# Substitutions in a minibinder against cyclopropane-fatty-acyl-phospholipid synthase

The target is cyclopropane-fatty-acyl-phospholipid synthase from Burkholderiales.

Target sequence: MIYEFKCRATGTVVMTQKVAERILAIIGKEPGSQGIILPDRMPDAIRTLEAAVEAEREAERRAKESTKEAAPEDEGEDEGAEKDRTPVVSLGQRAWPFIQMLKDAAAAEREITWGV

Starting binder sequence: GEVFLELYPPEYSVDEIMRRLRDFLRRYGGFEDDDEIEEFVEAVRRLVEENRERLEELFAYVDDGDVMVYLVLKR

The two are predicted to dock like this:
């Protein structure tokens, strides 16, 4: 299922369902196939998303440092198959387009809608 | 995760941009088959064609198989 978030003053953001529902939950919107974000709520949504991004970035940095030091013998290097994976994407990279959409919509005082 | 970025007005045709997006999604997206990829690409193509004259940028992000695409439009 694909979510399309639309605003008259901005670009459109298209997401897979899992990404969209995670972002909506972070900003305190109930999950659903349709909804609206009014301009008055956008500053709080931006602040909350940016705070979640920073918190995750900090936690990932700490975890990455611990994982490297927890493998003193080279037995962990047989995880070469994981080198085919893309690098772990932070919440900030996942949320950046929507944060930008929120900022632009707030500046233009236009609502964001989906499913309608 | 990986980032896909295209700028408009394009030096590339819409068909070329969609082909490059498809390859990106096939390589990095968590889609189970080509039909899911094509559904996503067709949704993006429709939005690009509907907004062709206002489109400035196209972004795609992939995270743990989850995909987001964002179209930046002129005011």
């Amino acid at each position: 299922m694909i979510y399309e978030f639309k605003c008259r003053a901005t670009g459109t953001v298209v997401m897979t369902q899992k990404v969209a529902e995670r972002i909506l939950a972070i900003i305190g919107k109930e999950p659903g196939s349709q909804g609206i974000i009014l301009p008055d709520r956008m500053p709080d949504a931006i602040r909350t998303l940016e705070a979640a991004v920073e918190a995750e970035r900090e936690a990932e940095r700490r975890a990455k440092e611990s994982t490297k030091e927890a493998a003193p013998e080279d037995e962990g290097e047989d995880e070469g198959a994981e080198k085919d994976r893309t690098p772990v994407v932070s919440l900030g990279q996942r949320a950046w387009p929507f944060i930008q959409m929120l900022k632009d919509a707030a500046a233009a005082e236009r609502e964001i809608t989906w499913g309608v | 995760g990986e980032v896909f970025l295209e700028l408009y007005p394009p030096e590339y045709s819409v068909d070329e941009i969609m082909r490059r997006l498809r390859d990106f999604l096939r390589r990095y997206g968590g889609f189970e088959d080509d039909d899911e990829i094509e559904e996503f690409v067709e949704a993006v193509r429709r939005l690009v064609e509907e907004n062709r004259e206002r489109l400035e940028e196209l972004f795609a992000y992939v995270d743990d198989g989850d995909v987001m695409v964002y179209l930046v439009l002129k005011r």

All structures and outcomes described here are computed predictions, and none has been measured.

## L47I/Y61E

L47I in the binder's second helix and Y61E in its second strand leave the ranking about the same. One reshapes an aliphatic side chain, and the other replaces an aromatic ring with an acid. Neither the starting binder nor the variant can be placed reliably on the target, so there are no contacts to compare. The starting sequence remains the template, the best design so far and the basis for further substitutions.

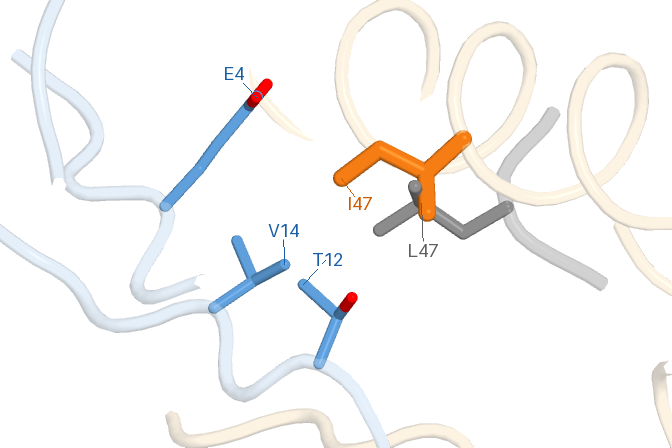
L47I near target E4, T12 and V14, with the old side chain in gray, the new one in orange and target residues in blue. Each close-up shows one of several predicted models, with close polar atoms joined by dashes; the description keeps to bonds found in a majority of the models.

## V69W/L73K

The V69W/L73K variant ranks worse and is set aside. It puts a bulky indole and a positive charge at aliphatic positions in the binder's third strand. Its placement is still uncertain, so contacts cannot explain the decline.

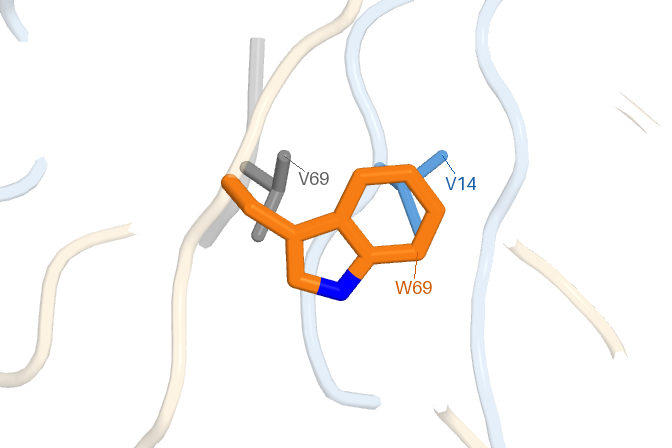
V69W beside target V14.

## F40A/Y70F

F40A/Y70F comes out behind the template in the prediction and is dropped. The binder loses a phenyl ring from its second helix and a hydroxyl from its third strand. With no dependable model of either complex, the cause remains open.

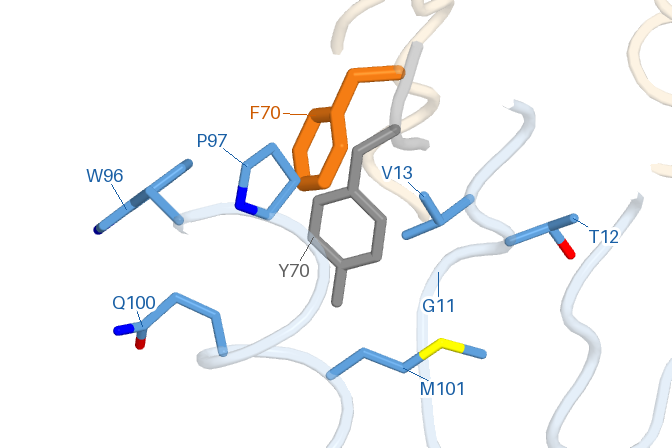
Y70F with target V13, P97, Q100 and M101.

## L47V/Y70R

With L47V/Y70R, predicted affinity is far higher, and the variant becomes the template. The binder now takes up a well-defined position. V47, in its second helix, rests against target T12. R70, in its third strand, lies against target V13, P97, Q100 and M101, hydrogen-bonds to T10 and forms a salt bridge with D104.

Arginine plausibly suits this site because its methylene groups can cover nonpolar surface while its charged tip reaches an acid. Neither tyrosine nor phenylalanine could supply that salt bridge. The smaller side chain at binder position 47 may also let the helix approach more closely, so the gain belongs to the pair.

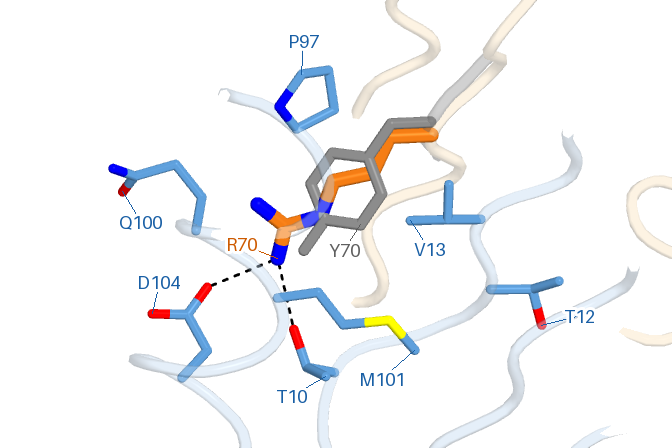
Y70R among target T10, V13, P97, Q100, M101 and D104.

## Y61V/D66E

The modelled interface improves with Y61V/D66E, and both substitutions are carried forward. In the binder's second strand, Y61 contacts target Q93 and R94, whereas V61 meets P97. In the third strand, D66 touches target V19 and pairs with R94. E66 gives up that salt bridge, lies against target K18 and V19, and hydrogen-bonds to their backbone and to T16.

The extra methylene of glutamate probably brings the carboxylate within reach of the start of a target helix, where exposed amide groups favor an acid. Its share of the gain cannot be separated from that of V61. Elsewhere, binder M68 gains contact with target F98, while binder F31 and V67 lose their packing against target T16.

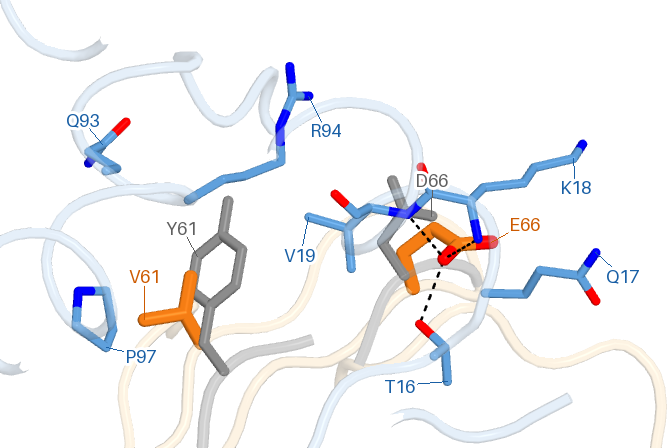
D66E and Y61V with target T16, K18, V19, Q93, R94 and P97.

## D63E/V72R

D63E/V72R ranks about level with the template, which is retained. Binder D63, in the second strand, contacts target V89 and forms a salt bridge with R94; E63 keeps the bridge but loses V89. In the third strand, V72 only grazes target T10, and R72 merely brushes T10 and D104. The existing charge pair survives and the added charge finds no firm partner, which may explain the small effect.

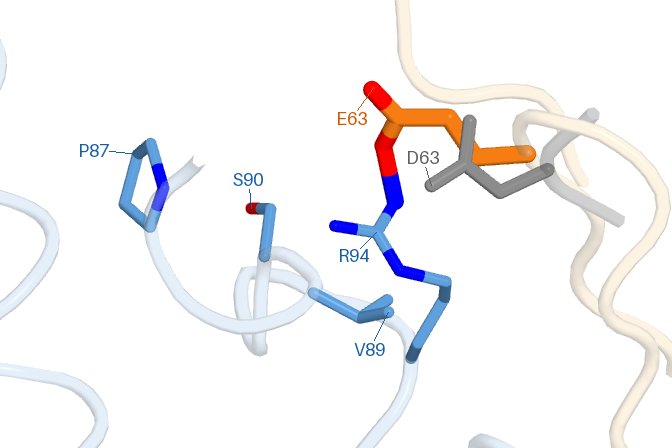
D63E near target V89 and R94.

## F59Y/M68L

Predicted affinity is essentially unchanged by F59Y/M68L, and neither substitution is kept. At binder position 59, in the second strand, either ring lies against target W96 and P97, so the hydroxyl seems to add little. In the third strand, L68 preserves methionine's contacts with target V13, M15 and P97 but misses F98. This nonpolar patch appears to tolerate conservative replacements.

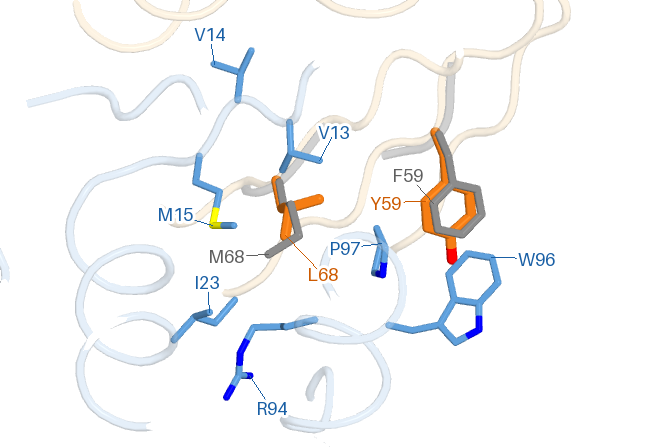
M68L and F59Y with target V13, M15, W96 and P97.

## V3I/R70P

V3I/R70P is predicted to impair binding severely and is discarded. The binder no longer has a reliable placement. In the template, its loop residue V3 touches target V89, and R70 links the target's strand around V13 to its helix around D104. Proline removes both the reach and the charge of arginine, and it fits poorly within a strand. It is the likelier cause, although V3I is not tested alone.

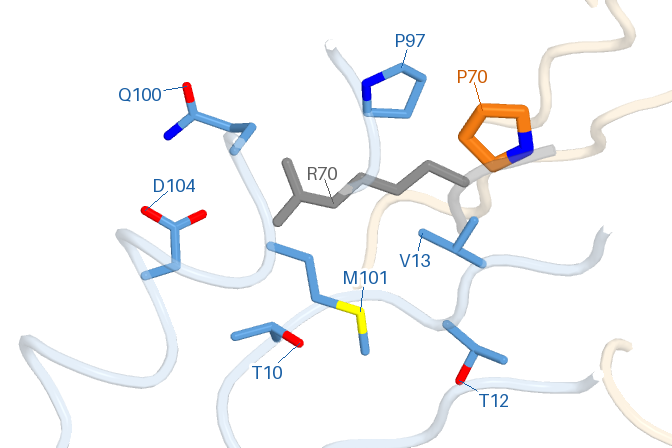
R70P with target T10, V13, P97, M101 and D104.

## F40Y/E66K

The F40Y/E66K variant ranks far worse, so the template stands. No trustworthy arrangement of the complex emerges. In the template, F40 of the second helix sits against target I2, V14, M15 and T16, where an added hydroxyl could be costly to bury. Lysine at binder position 66 cannot accept hydrogen bonds from the backbone of target K18 and V19 as glutamate can. Either change could account for the loss.

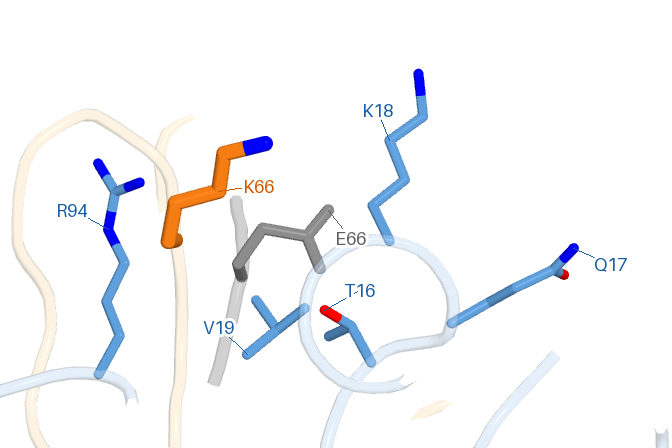
E66K near target T16, K18, V19 and R94.

## D63F/V69Q

Predicted affinity is far lower for D63F/V69Q, which is rejected. The binder's position again becomes uncertain. Phenylalanine cannot replace the salt bridge from binder D63 to target R94. Binder V69 pairs with target V14 through backbone hydrogen bonding, and glutamine, though capable of the same bond, favors a strand less than valine does. Both effects may contribute.

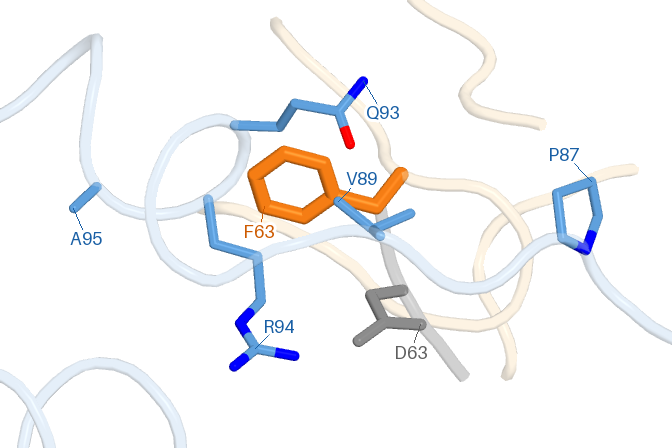
D63F, with the variant laid onto the earlier design's pose, near target V89, Q93 and R94.

## E39W/R75I

E39W/R75I comes out behind in the prediction and is not adopted. E39, in the binder's second helix, rests against target I2, which the larger tryptophan hardly reaches. At the binder's C-terminus, R75 skims target A9, while I75 has no persistent contact. Binder F59 also loses target P97, although binder M68 gains target R94. The added hydrophobic surface apparently finds little to cover.

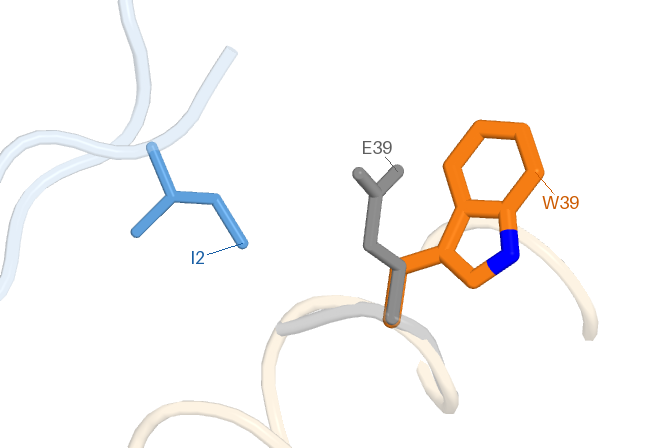
E39W beside target I2.

## V3Q/L71Q

V3Q/L71Q makes no appreciable difference to the ranking, and the template stays. Binder Q3 loses valine's contact with target V89. In the third strand, Q71 keeps leucine's backbone pairing with target T12, adds a hydrogen bond to that residue's backbone and touches G11. Among other shifts, binder R70 loses its hydrogen bond to target T10. Gains and losses may roughly cancel.

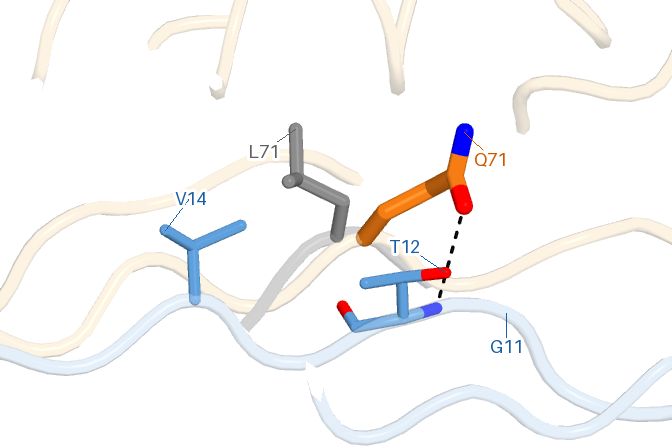
L71Q with target G11, T12 and V14.

## F4V/E66D

The modelled interface deteriorates with F4V/E66D, and the pair is dropped. F4, in the binder's first strand, contacts target Q93, but the smaller valine has no lasting partner. Binder D66 recovers the salt bridge with target R94 while losing the hydrogen bonds to T16 and the backbone of K18 and V19. Together with Y61V/D66E, this suggests that those bonds are worth more than the bridge, though neither variant isolates position 66.

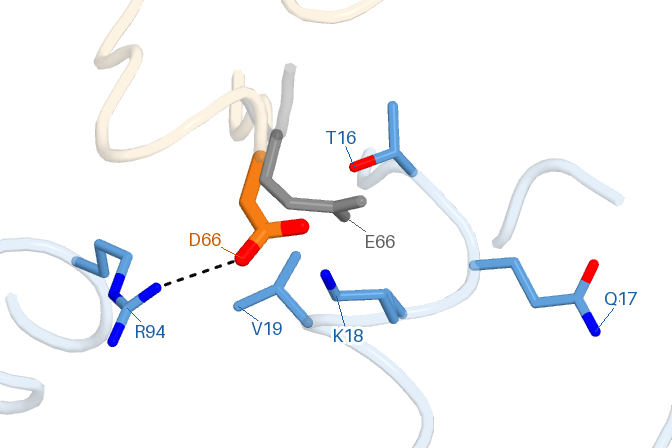
E66D among target T16, K18, V19 and R94.

## A43V/R75Q

A43V/R75Q is predicted to improve binding and becomes the template. In the binder's second helix, A43 touches only target I2, while V43 reaches E4 as well. The terminal Q75 settles against target A9, which arginine only skims. Binder R54 also gains a hydrogen bond to the backbone of target A9, and binder M68 gains contact with target R94. Valine may fill a small gap, and removing the charge at position 75 may help R54 approach, but their contributions are not separated.

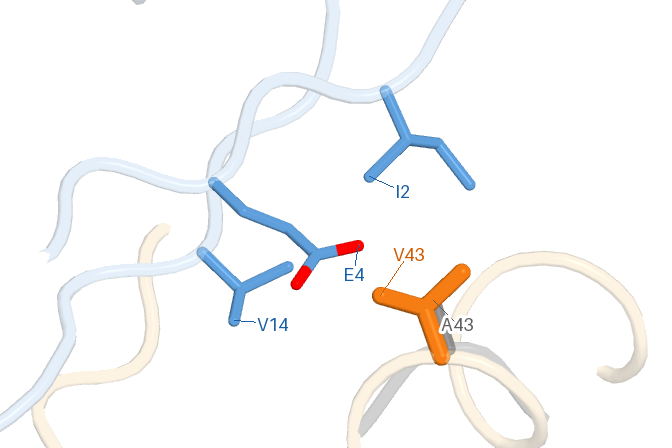
A43V with target I2, E4 and V14.

## V48A/V67P

V48A/V67P falls far behind in the prediction and is discarded. Binder position 48, in the second helix, has no stable target contact with either side chain. V67, in the third strand, hydrogen-bonds to target T16 through its backbone, whereas P67 merely touches it. Proline lacks an amide hydrogen, so it probably breaks this end of the strand pairing. Neighboring E66 also loses its bond to target K18, and binder V3 and F4 lose target V89 and Q93. An effect of V48A on the binder's own fold cannot be excluded.

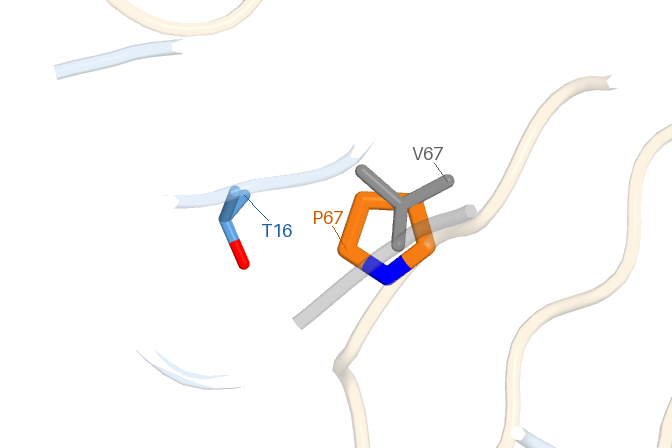
V67P beside target T16.

## F59V/D63E

Predicted affinity is lower with F59V/D63E, leaving the template in place. Binder V59 loses the contacts that phenylalanine makes with target W96 and P97. Binder E63 retains the salt bridge to target R94 but not the packing against V89 and R94. Since D63E is tolerated alongside V72R, and tyrosine is tolerated at position 59, loss of the aromatic ring is the more probable cause.

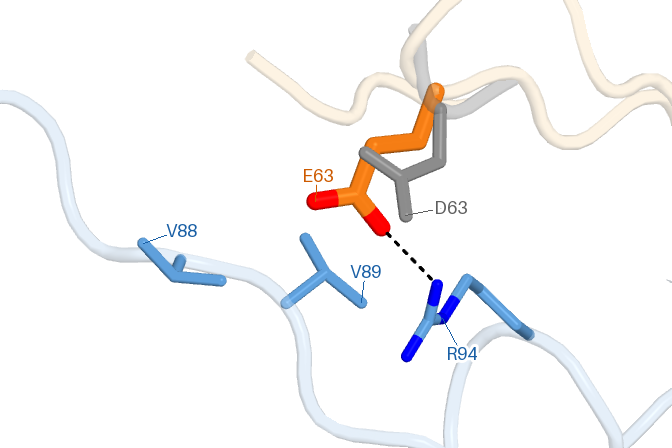
D63E with target V88, V89 and R94.

## E39F/L71F

The E39F/L71F variant ranks far worse and is not kept. Binder F39 still contacts target I2, and F71 keeps the backbone pairing with target T12 while adding packing against T12 and V14. These contacts alone do not explain the decline. Elsewhere, binder V3, F40 and V43 lose target V89, M15 and E4, respectively, so the new rings may disturb the surrounding fit.

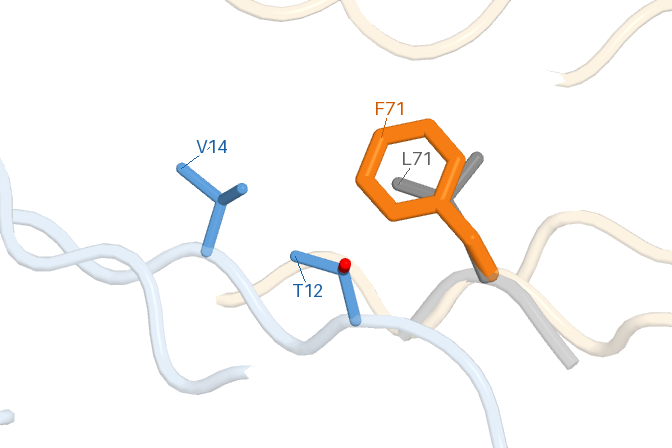
L71F near target T12 and V14.

## What the predictions favor

The best design overall carries A43V/L47V/Y61V/D66E/Y70R/R75Q. It ranks far better than the start, and its interface is predicted with confidence.

Final binder sequence: GEVFLELYPPEYSVDEIMRRLRDFLRRYGGFEDDDEIEEFVEVVRRVVEENRERLEELFAVVDDGEVMVRLVLKQ

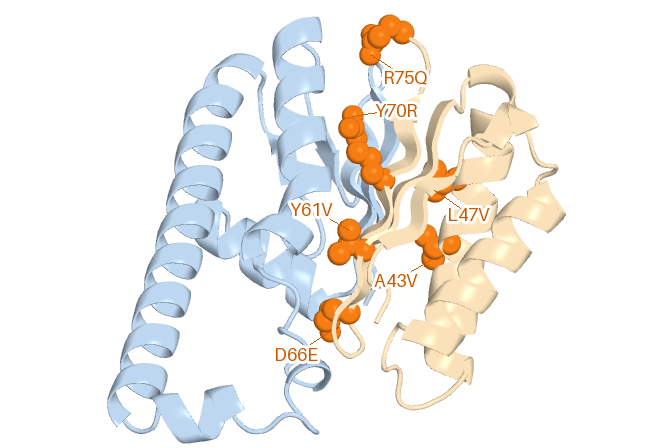
The whole final complex, with the target in pale blue, the binder in pale orange and side chains that differ from the start as orange spheres.

The predictions favor a binder strand that pairs with the target's backbone, with binder V67, V69, L71 and L73 opposite target T16, V14, T12 and T10. Polar side chains appear to secure this arrangement: arginine at binder position 70 for target D104 and T10, glutamate at 66 for target T16 and the backbone of K18 and V19, and an acid at 63 for target R94.

Nonpolar packing flanks the strand. On one side, the favored binder has an aromatic ring at 59 against target W96 and P97, valine at 61, and methionine or leucine at 68 against target V13 and M15. On the other, its helix presents F40 and compact valines at 43, 44 and 47 to the target surface formed by I2, E4, T12 and V14.

Because substitutions come in pairs, the cautions are inferences. The predictions argue against proline in the pairing strand, a positive charge or shorter acid at binder position 66, loss of the acid at 63 or the ring at 59, and bulky aromatic side chains at 39.